A phenylalanine on a beta strand is the only aromatic residue in this binding site, where leucines and alanines sit among polar and charged neighbours. The target is a bacterial DNA polymerase beta domain protein, and the binder is a nanobody. All structures and binding effects described here are computed, not measured.

Target sequence: MSVETRRLIAAITPILQRNRVVSAALFGSVARGEARPDSDLDLLVEFAPDVDLLDAAGLKLELEERLGRPVDLVSRRSLKPRLAPNILADCVPIL

Starting nanobody: QVQLQESGGGLVQAGGSLRLSCAASGNTFSIDTLGWYRQAPGKEREFVAAIDGDGDTNYADSVKGRFTISRDNAKNTVYLQMNSLKPEDTAVYYCASFLYLYWGQGTQVTVSS

Predicted starting complex, target first:
């Protein structure tokens, strides 16, 4: 795991925990070590069971403000594994 | 990154119909659960309807039998057909991505009596 990736994880972990994320993984180009400086950060997140879309909607914006780059969140609860096996195959757990 | 663009809102008489559209950009439309929330003046945003990548639907009790959600994967678009509209359906209607956890900018629906 690169130094840059460890810095990203350290920067976002308090934000994830504050927003009641109970597990998270990187996927996509950052997880594969193929990221460019302008690549989106792709995160698979699972929230505590009682967090809904209204509560979760600010997380993307908060992460983007902290990192200065696009962040694509994927909700683990809303993900159907058979429709997106490539996401699950790439995951690198971070929380 | 996914963007959501709502359209089709407007003014309609009670008992009338409107069809809302939500165009989604990006290459993951087919796996997303998309839906609609609405917010009336002075009220909290509330769930209306959702449709997942398999086409399974869910509706709020207040709209069952009057509203129908559908999707067209070739056009990356979700529709909300609203029939038998009532003044209490007046709200800004927001398209939402449940997979990506965010909202569009909304389209105003006003139902006059």
């Amino acid at each position: 795991m690169s130094v840059e990736t460890r810095r990203l994880i350290a920067a976002i972990t308090p934000i994830l925990q504050r927003n009641r994320v109970v597990s998270a993984a990187l996927f996509g180009s950052v997880a594969r070590g193929e990221a460019r400086p302008d690549s989106d950060l792709d995160l698979l997140v699972e929230f505590a069971p009682d967090v809904d879309l209204l509560d979760a909607a600010g997380l993307k914006l908060e992460l983007e403000e902290r990192l200065g780059r696009p962040v694509d969140l994927v909700s683990r609860r809303s993900l159907k594994p058979r429709l997106a096996p490539n996401i699950l195959a790439d995951c690198v757990p971070i929380l | 990154q996914v963007q959501l663009q709502e359209s089709g809102g407007g003014l309609v008489q009670a008992g009338g119909s409107l069809r809302l559209s939500c165009a989604a950009s990006g290459n993951t439309f087919s796996i997303d659960t998309l839906g609609w929330y609405r917010q009336a003046p002075g009220k909290e945003r509330e769930f209306v309807a959702a449709i997942d990548g398999d086409g399974d639907t869910n509706y709020a009790d207040s709209v069952k039998g009057r509203f129908t959600i559908s999707r067209d994967n070739a056009k990356n678009t979700v529709y909300l057909q609203m029939n038998s509209l009532k003044p209490e359906d007046t709200a800004v209607y927001y398209c939402a991505s449940f997979l990506y956890l965010y909202w569009g900018q909304g389209t105003q629906v006003t139902v006059s009596s």

Residues are numbered sequentially along each chain, without an antibody numbering scheme. Every mutation is in the binder, and each candidate is built on and compared with the current lead, initially the starting nanobody.

## Gly53His/Phe98Val/Leu99Lys

In CDR2, Gly53 grazes target Leu83. In CDR3, Phe98 hydrogen-bonds to the backbone of target Ser78, while Leu99 rests against target Val74, Ser78 and Leu79 and pairs its backbone with Ser75. Is Gly53His/Phe98Val/Leu99Lys better, worse or a tie?

It is predicted to be worse, with no reliable placement on the target. Putting a charge against valine and leucine is a plausible cost, though the mutations cannot be separated.

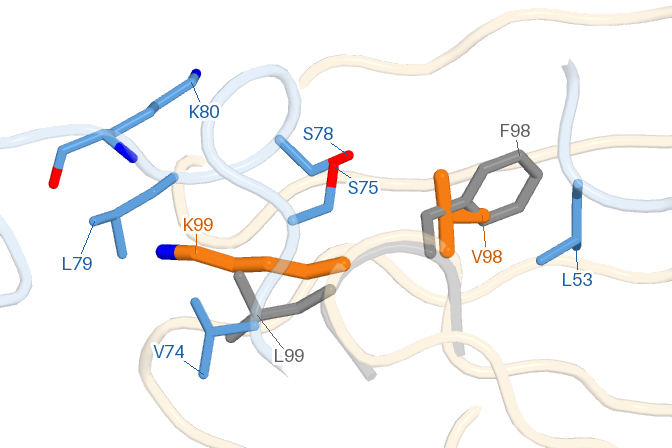
Leu99Lys and Phe98Val are laid onto the earlier pose near target Val74, Ser75, Ser78 and Leu79, with old side chains gray, new ones orange and target residues blue. In every panel, a dashed line is a polar contact in that particular model; the description keeps to bonds found in a majority of the models.

## Asp54Glu/Leu101Tyr

Asp54 in CDR2 forms salt bridges with target Lys80 and Arg82. Leu101 in CDR3 nestles among target Phe47, Leu53, Ala56, Leu73 and Ser75. Would Asp54Glu/Leu101Tyr outcompete the current lead?

Yes, it is predicted to, and it becomes the lead. Glu54 retains the bridge to Arg82. Tyr101 keeps the leucine's partners and adds a hydrogen bond to Ser75, while binder Tyr102 now meets target Lys60. These additions may explain the gain, but neither mutation is tested alone.

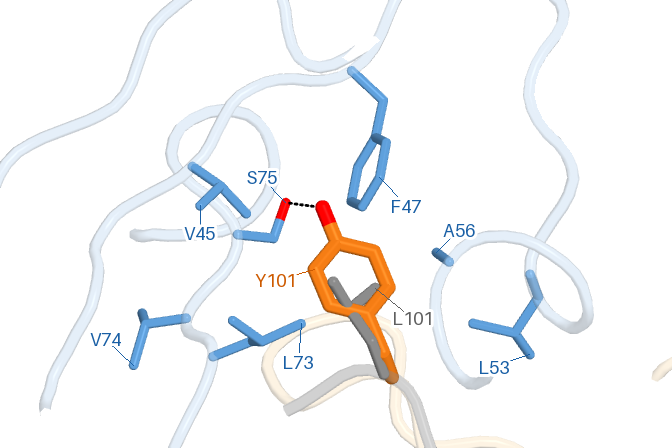
Leu101Tyr is shown among target Phe47, Leu53, Ala56, Leu73 and Ser75.

## Ala96Tyr/Phe98Tyr/Tyr101Ile

Ala96 in CDR3 only brushes target Leu53, Phe98 holds the backbone bond to target Ser78, and Tyr101 occupies the patch around target Phe47. If we introduce Ala96Tyr/Phe98Tyr/Tyr101Ile, should the binder improve?

Yes, a large improvement is predicted, and all three are carried forward. Tyr96 lies against Leu53, Tyr98 keeps the backbone bond, and Ile101 contacts target Phe47, Ala56, Ala57 and Ser75 without the hydrogen bond. Binder Gln1 reaches target Asp72, while binder Asp52 leaves target Lys80. A closer hydrophobic fit is a likely reason, with the credit shared.

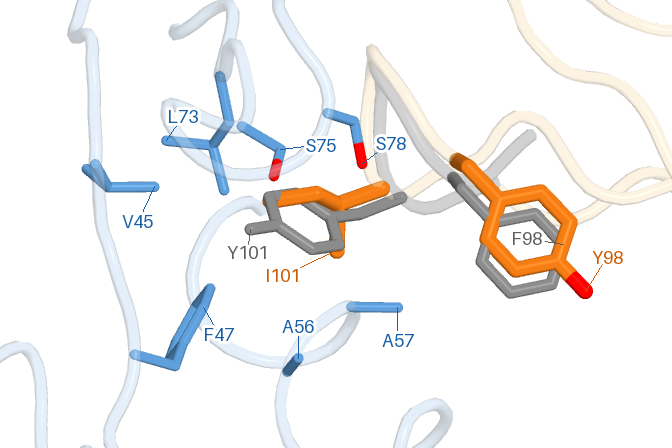
Tyr101Ile and Phe98Tyr are shown with target Phe47, Ala56, Ala57, Ser75 and Ser78.

## Tyr100Leu

Tyr100 in CDR3 leans on Val74, in a target strand. Does Tyr100Leu push affinity up or down?

Up, by prediction, making this the current lead. Leu100 only skims target Leu73 and Val74, and binder Gln1 loses Asp72, so the contacts do not explain the gain. A smaller side chain may let the loop settle more comfortably.

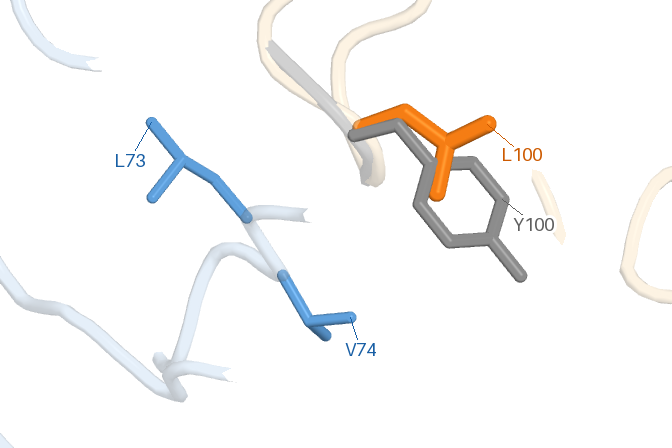
Tyr100Leu is shown beside target Leu73 and Val74.

## Tyr102Asp

Tyr102, at the end of CDR3, lies against Lys60 on a target helix. How would you rate Tyr102Asp: better, worse or level?

The prediction is worse. Asp102 finds no lasting partner despite the nearby positive charge, and binder Ile101 loses target Ala57. Aspartate is probably too short to replace a ring resting along the lysine.

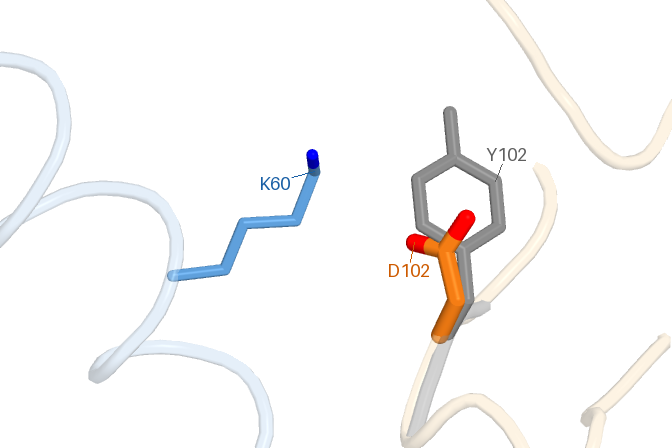
Tyr102Asp is shown with target Lys60.

## Ile31Phe/Leu100Gln

Ile31 in CDR1 contacts target Leu83, and Leu100 lightly touches target Leu73 and Val74. Would Ile31Phe/Leu100Gln beat the current lead?

No, it is predicted to lose. Phe31 still meets Leu83, and Gln100 brushes only Leu73. Binder Glu54, which in the lead also reaches target Lys80, loses that salt bridge. The ring may disturb this pairing, or glutamine may suit the nonpolar strand poorly.

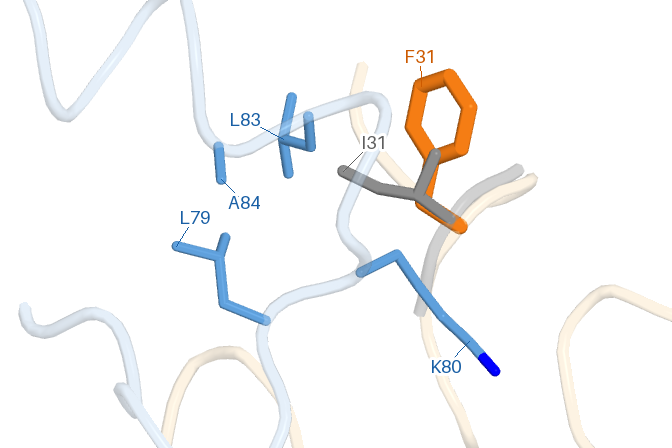
Ile31Phe is shown near target Leu79, Lys80, Leu83 and Ala84.

## Ile31Glu/Leu99Asn/Tyr102Ile

Ile31 covers target Leu83, Leu99 sits by target Val74 and Leu79, and Tyr102 meets target Lys60. Should we expect an improvement from Ile31Glu/Leu99Asn/Tyr102Ile?

No, expect a steep decline, with no dependable modelled complex. Polar groups at 31 and 99 would face hydrophobic partners, which probably contributes.

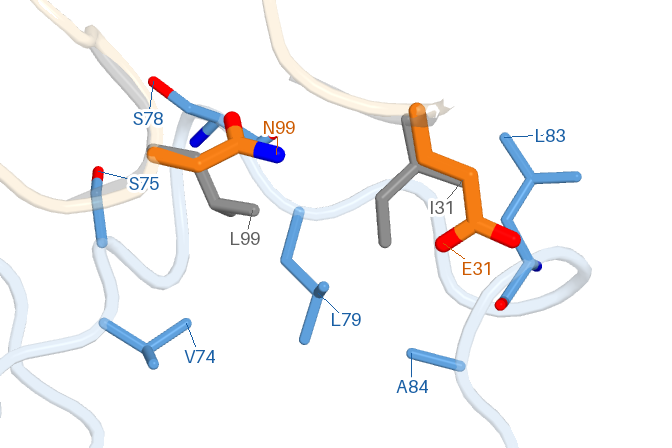
Leu99Asn and Ile31Glu are laid onto the earlier pose near target Val74, Leu79 and Leu83.

## Glu54Tyr

Glu54 pairs with the positive charges of target Lys80 and Arg82. Which way does Glu54Tyr move affinity?

Far down, in the prediction, and the binder's position becomes uncertain. Both aspartate and glutamate form salt bridges here, whereas neutral, bulky tyrosine cannot, so the negative charge appears important.

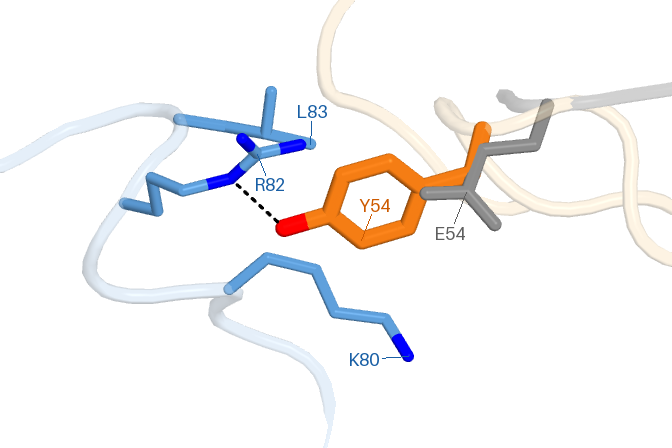
Glu54Tyr is shown with target Lys80, Arg82 and Leu83.

## Tyr96Phe/Leu100Ile

Tyr96 rests on target Leu53, while Leu100 skims target Leu73 and Val74. Does Tyr96Phe/Leu100Ile count as better, worse or a tie?

It is predicted to be much worse. Phe96 touches target Leu53 and Leu54, and Ile100 grazes Leu73, but the binder's framework residues Tyr37 and Arg45 lose their hold on Leu53 and Leu54 respectively. Removing the hydroxyl or changing the branching at 100 may shift how the nanobody sits.

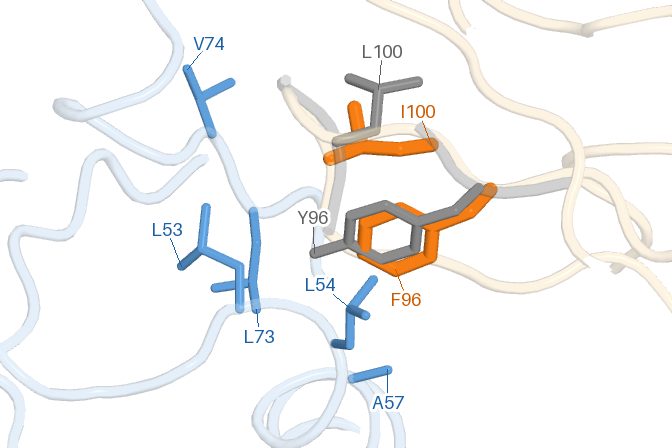
Tyr96Phe and Leu100Ile are shown with target Leu53, Leu54, Leu73 and Val74.

## Tyr98Ser/Tyr102Trp

Tyr98 makes the backbone hydrogen bond to target Ser78, and Tyr102 lies along target Lys60. Could Tyr98Ser/Tyr102Trp outcompete the current lead?

No, it is predicted to lose by a wide margin. Ser98 keeps the bond, and Trp102 spreads across target Ala57, Lys60 and Leu61, while binder Ile101 loses Ala57. Tryptophan may displace its neighbour, or the ring at 98 may support the loop in ways the contacts do not show.

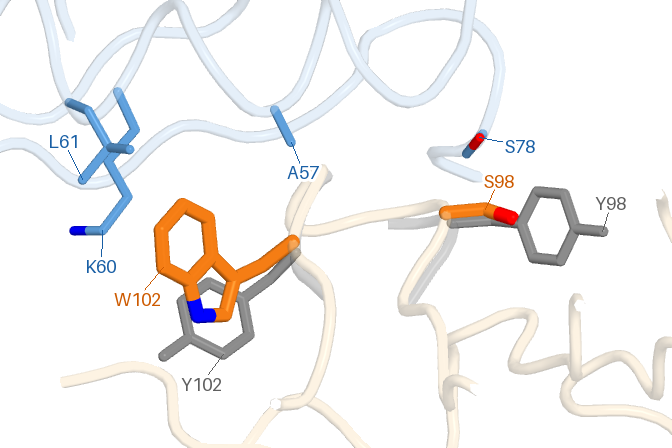
Tyr102Trp and Tyr98Ser are shown with target Ala57, Lys60, Leu61 and Ser78.

## Ile101Gln/Tyr102Val

Ile101 fits among target Phe47, Ala56, Ala57, Leu73 and Ser75, and Tyr102 contacts target Lys60. If we introduce Ile101Gln/Tyr102Val, should binding improve?

No, a large decline is predicted, without a convincing docked structure. Burying glutamine's amide in this mostly nonpolar patch is probably costly, and valine may fall short of Lys60.

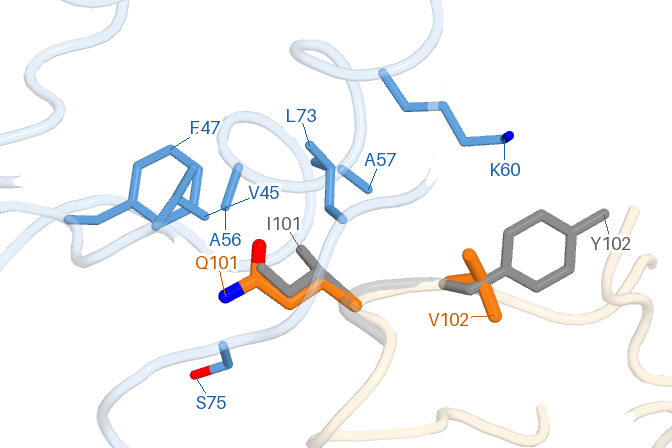
Ile101Gln and Tyr102Val are laid onto the earlier pose near target Phe47, Ala56, Lys60 and Leu73.

## Ile31Phe/Tyr96Ala

Ile31 and Tyr96 each cover a target leucine, Leu83 and Leu53 respectively. Does Ile31Phe/Tyr96Ala raise or lower affinity?

It sharply lowers predicted affinity and leaves the placement unresolved. An earlier candidate with Phe31 still docked, so suspicion falls on losing the ring at 96, although that comparison is indirect.

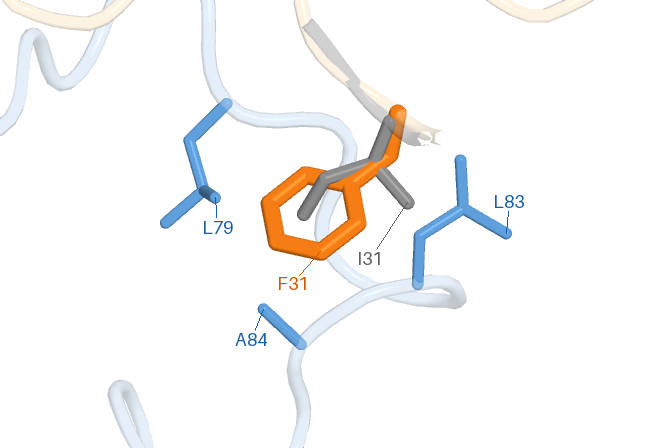
Ile31Phe is laid onto the earlier pose near target Leu79, Leu83 and Ala84.

## Tyr96Leu

Tyr96 shares target Leu53 with the binder's framework residues Tyr37 and Trp103. Is Tyr96Leu better, worse or about even?

Far worse, by prediction, and no trustworthy binding arrangement emerges. This single mutation suggests that hydrophobicity alone is insufficient. Tyrosine's shape, and perhaps its hydroxyl, seems to matter in the current lead.

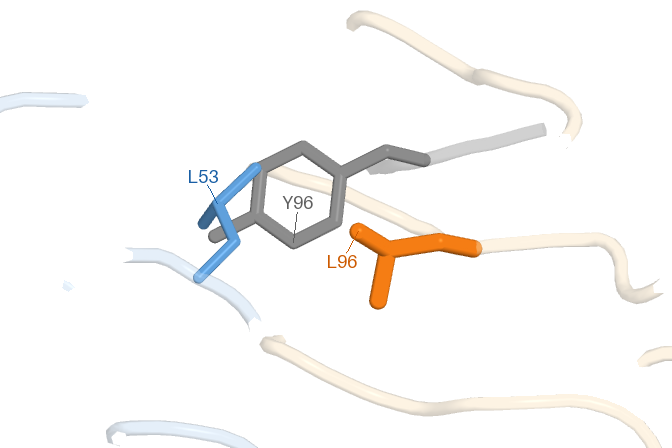
Tyr96Leu is shown beside target Leu53.

## Ile31Trp/Glu54Gln/Leu100Ile

Ile31 meets target Leu83, Glu54 bridges target Lys80 and Arg82, and Leu100 brushes target Leu73 and Val74. Would Ile31Trp/Glu54Gln/Leu100Ile win against the current lead?

No, it is predicted to fall far behind, with no well-defined complex. Glutamine has glutamate's shape without its charge, so the result fits a need for salt bridges, though the other mutations may also hurt.

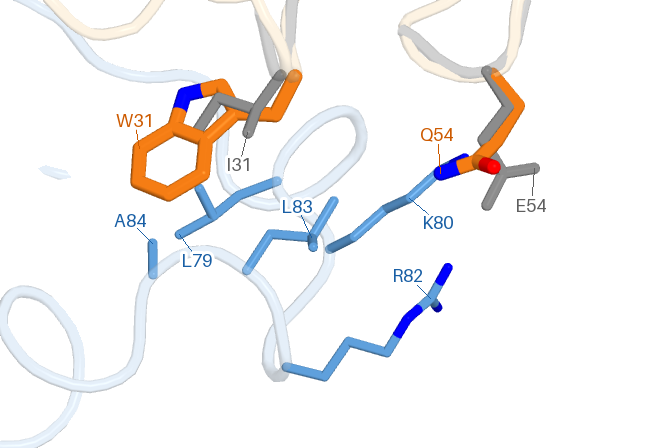
Ile31Trp and Glu54Gln are laid onto the earlier pose near target Lys80, Arg82 and Leu83.

## Leu99Trp

Leu99 tucks against target Val74, Ser78 and Leu79, with its backbone bonded to that of Ser75. Should Leu99Trp improve the binder?

No, expect a large drop, as the modelled binder finds no secure seat. Tryptophan is hydrophobic but probably too large for this space, and crowding could disrupt the backbone pairing.

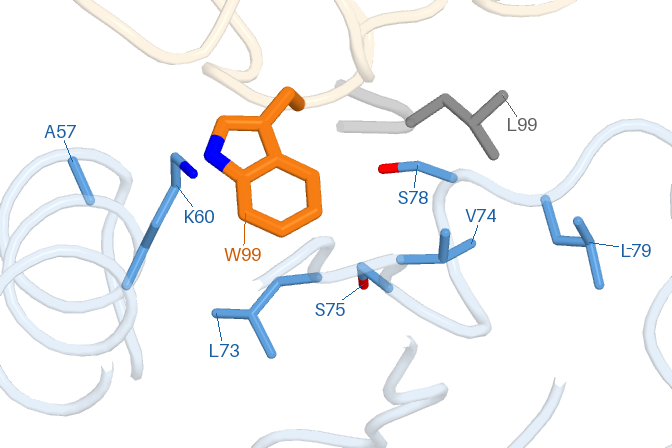
Leu99Trp is shown with target Val74, Ser75, Ser78 and Leu79.

## Leu100Phe/Tyr102Arg

Leu100 sits lightly on target Leu73 and Val74, and Tyr102 rests against target Lys60. Does Leu100Phe/Tyr102Arg send affinity up or down?

Down, according to the prediction. Phe100 presses on Val74, as the less favorable tyrosine does in earlier leads. Arg102 maintains contact with Lys60 but brings two positive charges together. Either repulsion or the restored ring could be responsible.

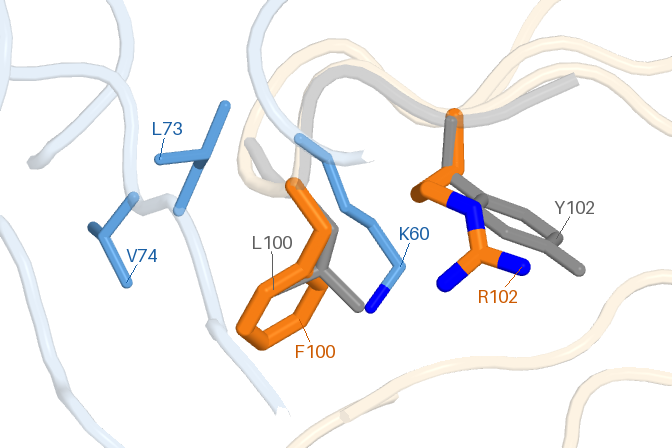
Leu100Phe and Tyr102Arg are shown with target Lys60, Leu73 and Val74.

## Tyr96Phe/Leu99Met/Tyr102Arg

Tyr96 contacts target Leu53, Leu99 lies by target Val74, Ser78 and Leu79, and Tyr102 meets target Lys60. Would you call Tyr96Phe/Leu99Met/Tyr102Arg better, worse or tied?

It is predicted to be much worse and cannot be placed reliably. Phe96 and Arg102 each appear in other losing candidates, so methionine's own effect remains unknown.

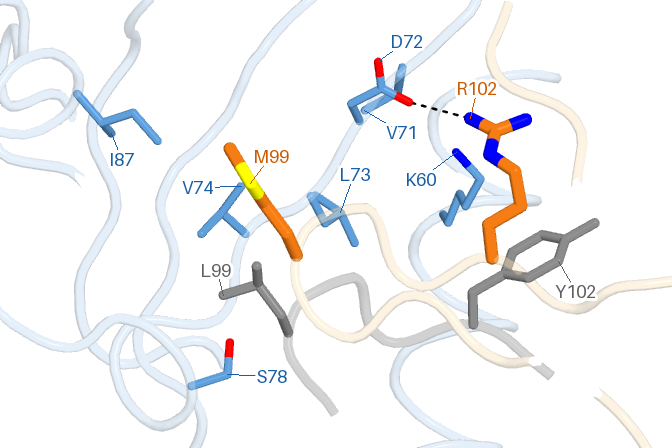
Leu99Met and Tyr102Arg are shown with target Lys60, Leu73, Val74 and Ser78.

## Ile31Leu/Tyr96Leu

Ile31 rests on target Leu83, and Tyr96 on target Leu53. Would Ile31Leu/Tyr96Leu outcompete the current lead?

No, it is predicted to lose heavily, with its docking left in doubt. Tyr96Leu alone does the same, so we learn only that leucine at 31 does not rescue it.

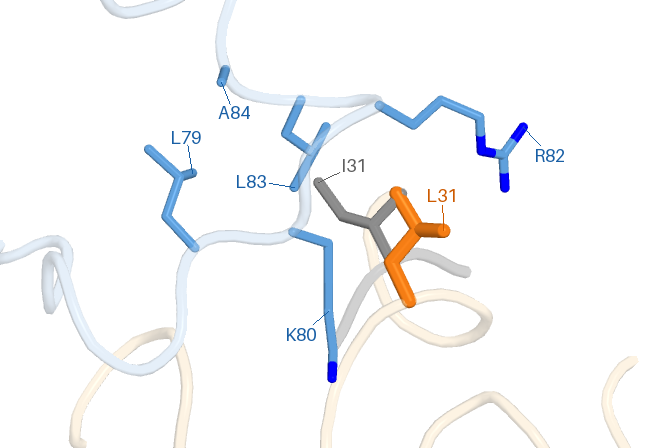
Ile31Leu is shown near target Leu79, Lys80, Leu83 and Ala84.

## What the predictions favor

The best design is the lead established by Tyr100Leu, which differs from the start by Asp54Glu/Ala96Tyr/Phe98Tyr/Tyr100Leu/Leu101Ile. It is predicted to bind far better than the starting nanobody, with moderate confidence in the modelled interface.

Final sequence: QVQLQESGGGLVQAGGSLRLSCAASGNTFSIDTLGWYRQAPGKEREFVAAIDGEGDTNYADSVKGRFTISRDNAKNTVYLQMNSLKPEDTAVYYCYSYLLIYWGQGTQVTVSS

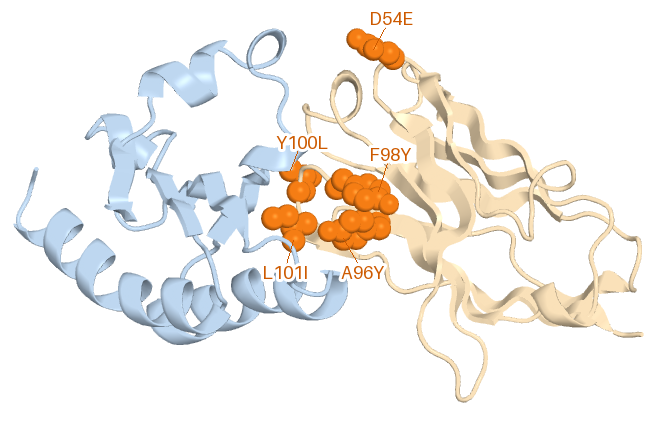
The final complex shows the target in pale blue and the binder in pale orange, with side chains that differ from the start as orange spheres.

The predictions favor a closely fitted hydrophobic surface, supplied mainly by CDR3. Binder Leu99 covers target Val74 and Leu79 while pairing its backbone with Ser75, and Ile101 fills the patch around target Phe47, Ala56, Ala57 and Leu73. Binder Tyr96 joins framework Tyr37, Arg45 and Trp103 around target Leu53 and Leu54, with Trp103 also hydrogen-bonding to the Leu53 backbone.

Around this core, they favor an acidic side chain at binder position 54 facing target Lys80 and Arg82, tyrosine at 102 along target Lys60, and leucine over tyrosine at 100. Binder Ile31 against target Leu83 and Tyr98 by target Ser78 are worth retaining, although neither position is tested alone.

The clearest changes to avoid are tyrosine at 54, leucine at 96, tryptophan at 99 and aspartate at 102, each predicted to weaken binding by itself. Combined mutations also argue, less firmly, against a positive charge beside target Lys60 and against polar replacements for the binder's Ile31, Leu99 and Ile101.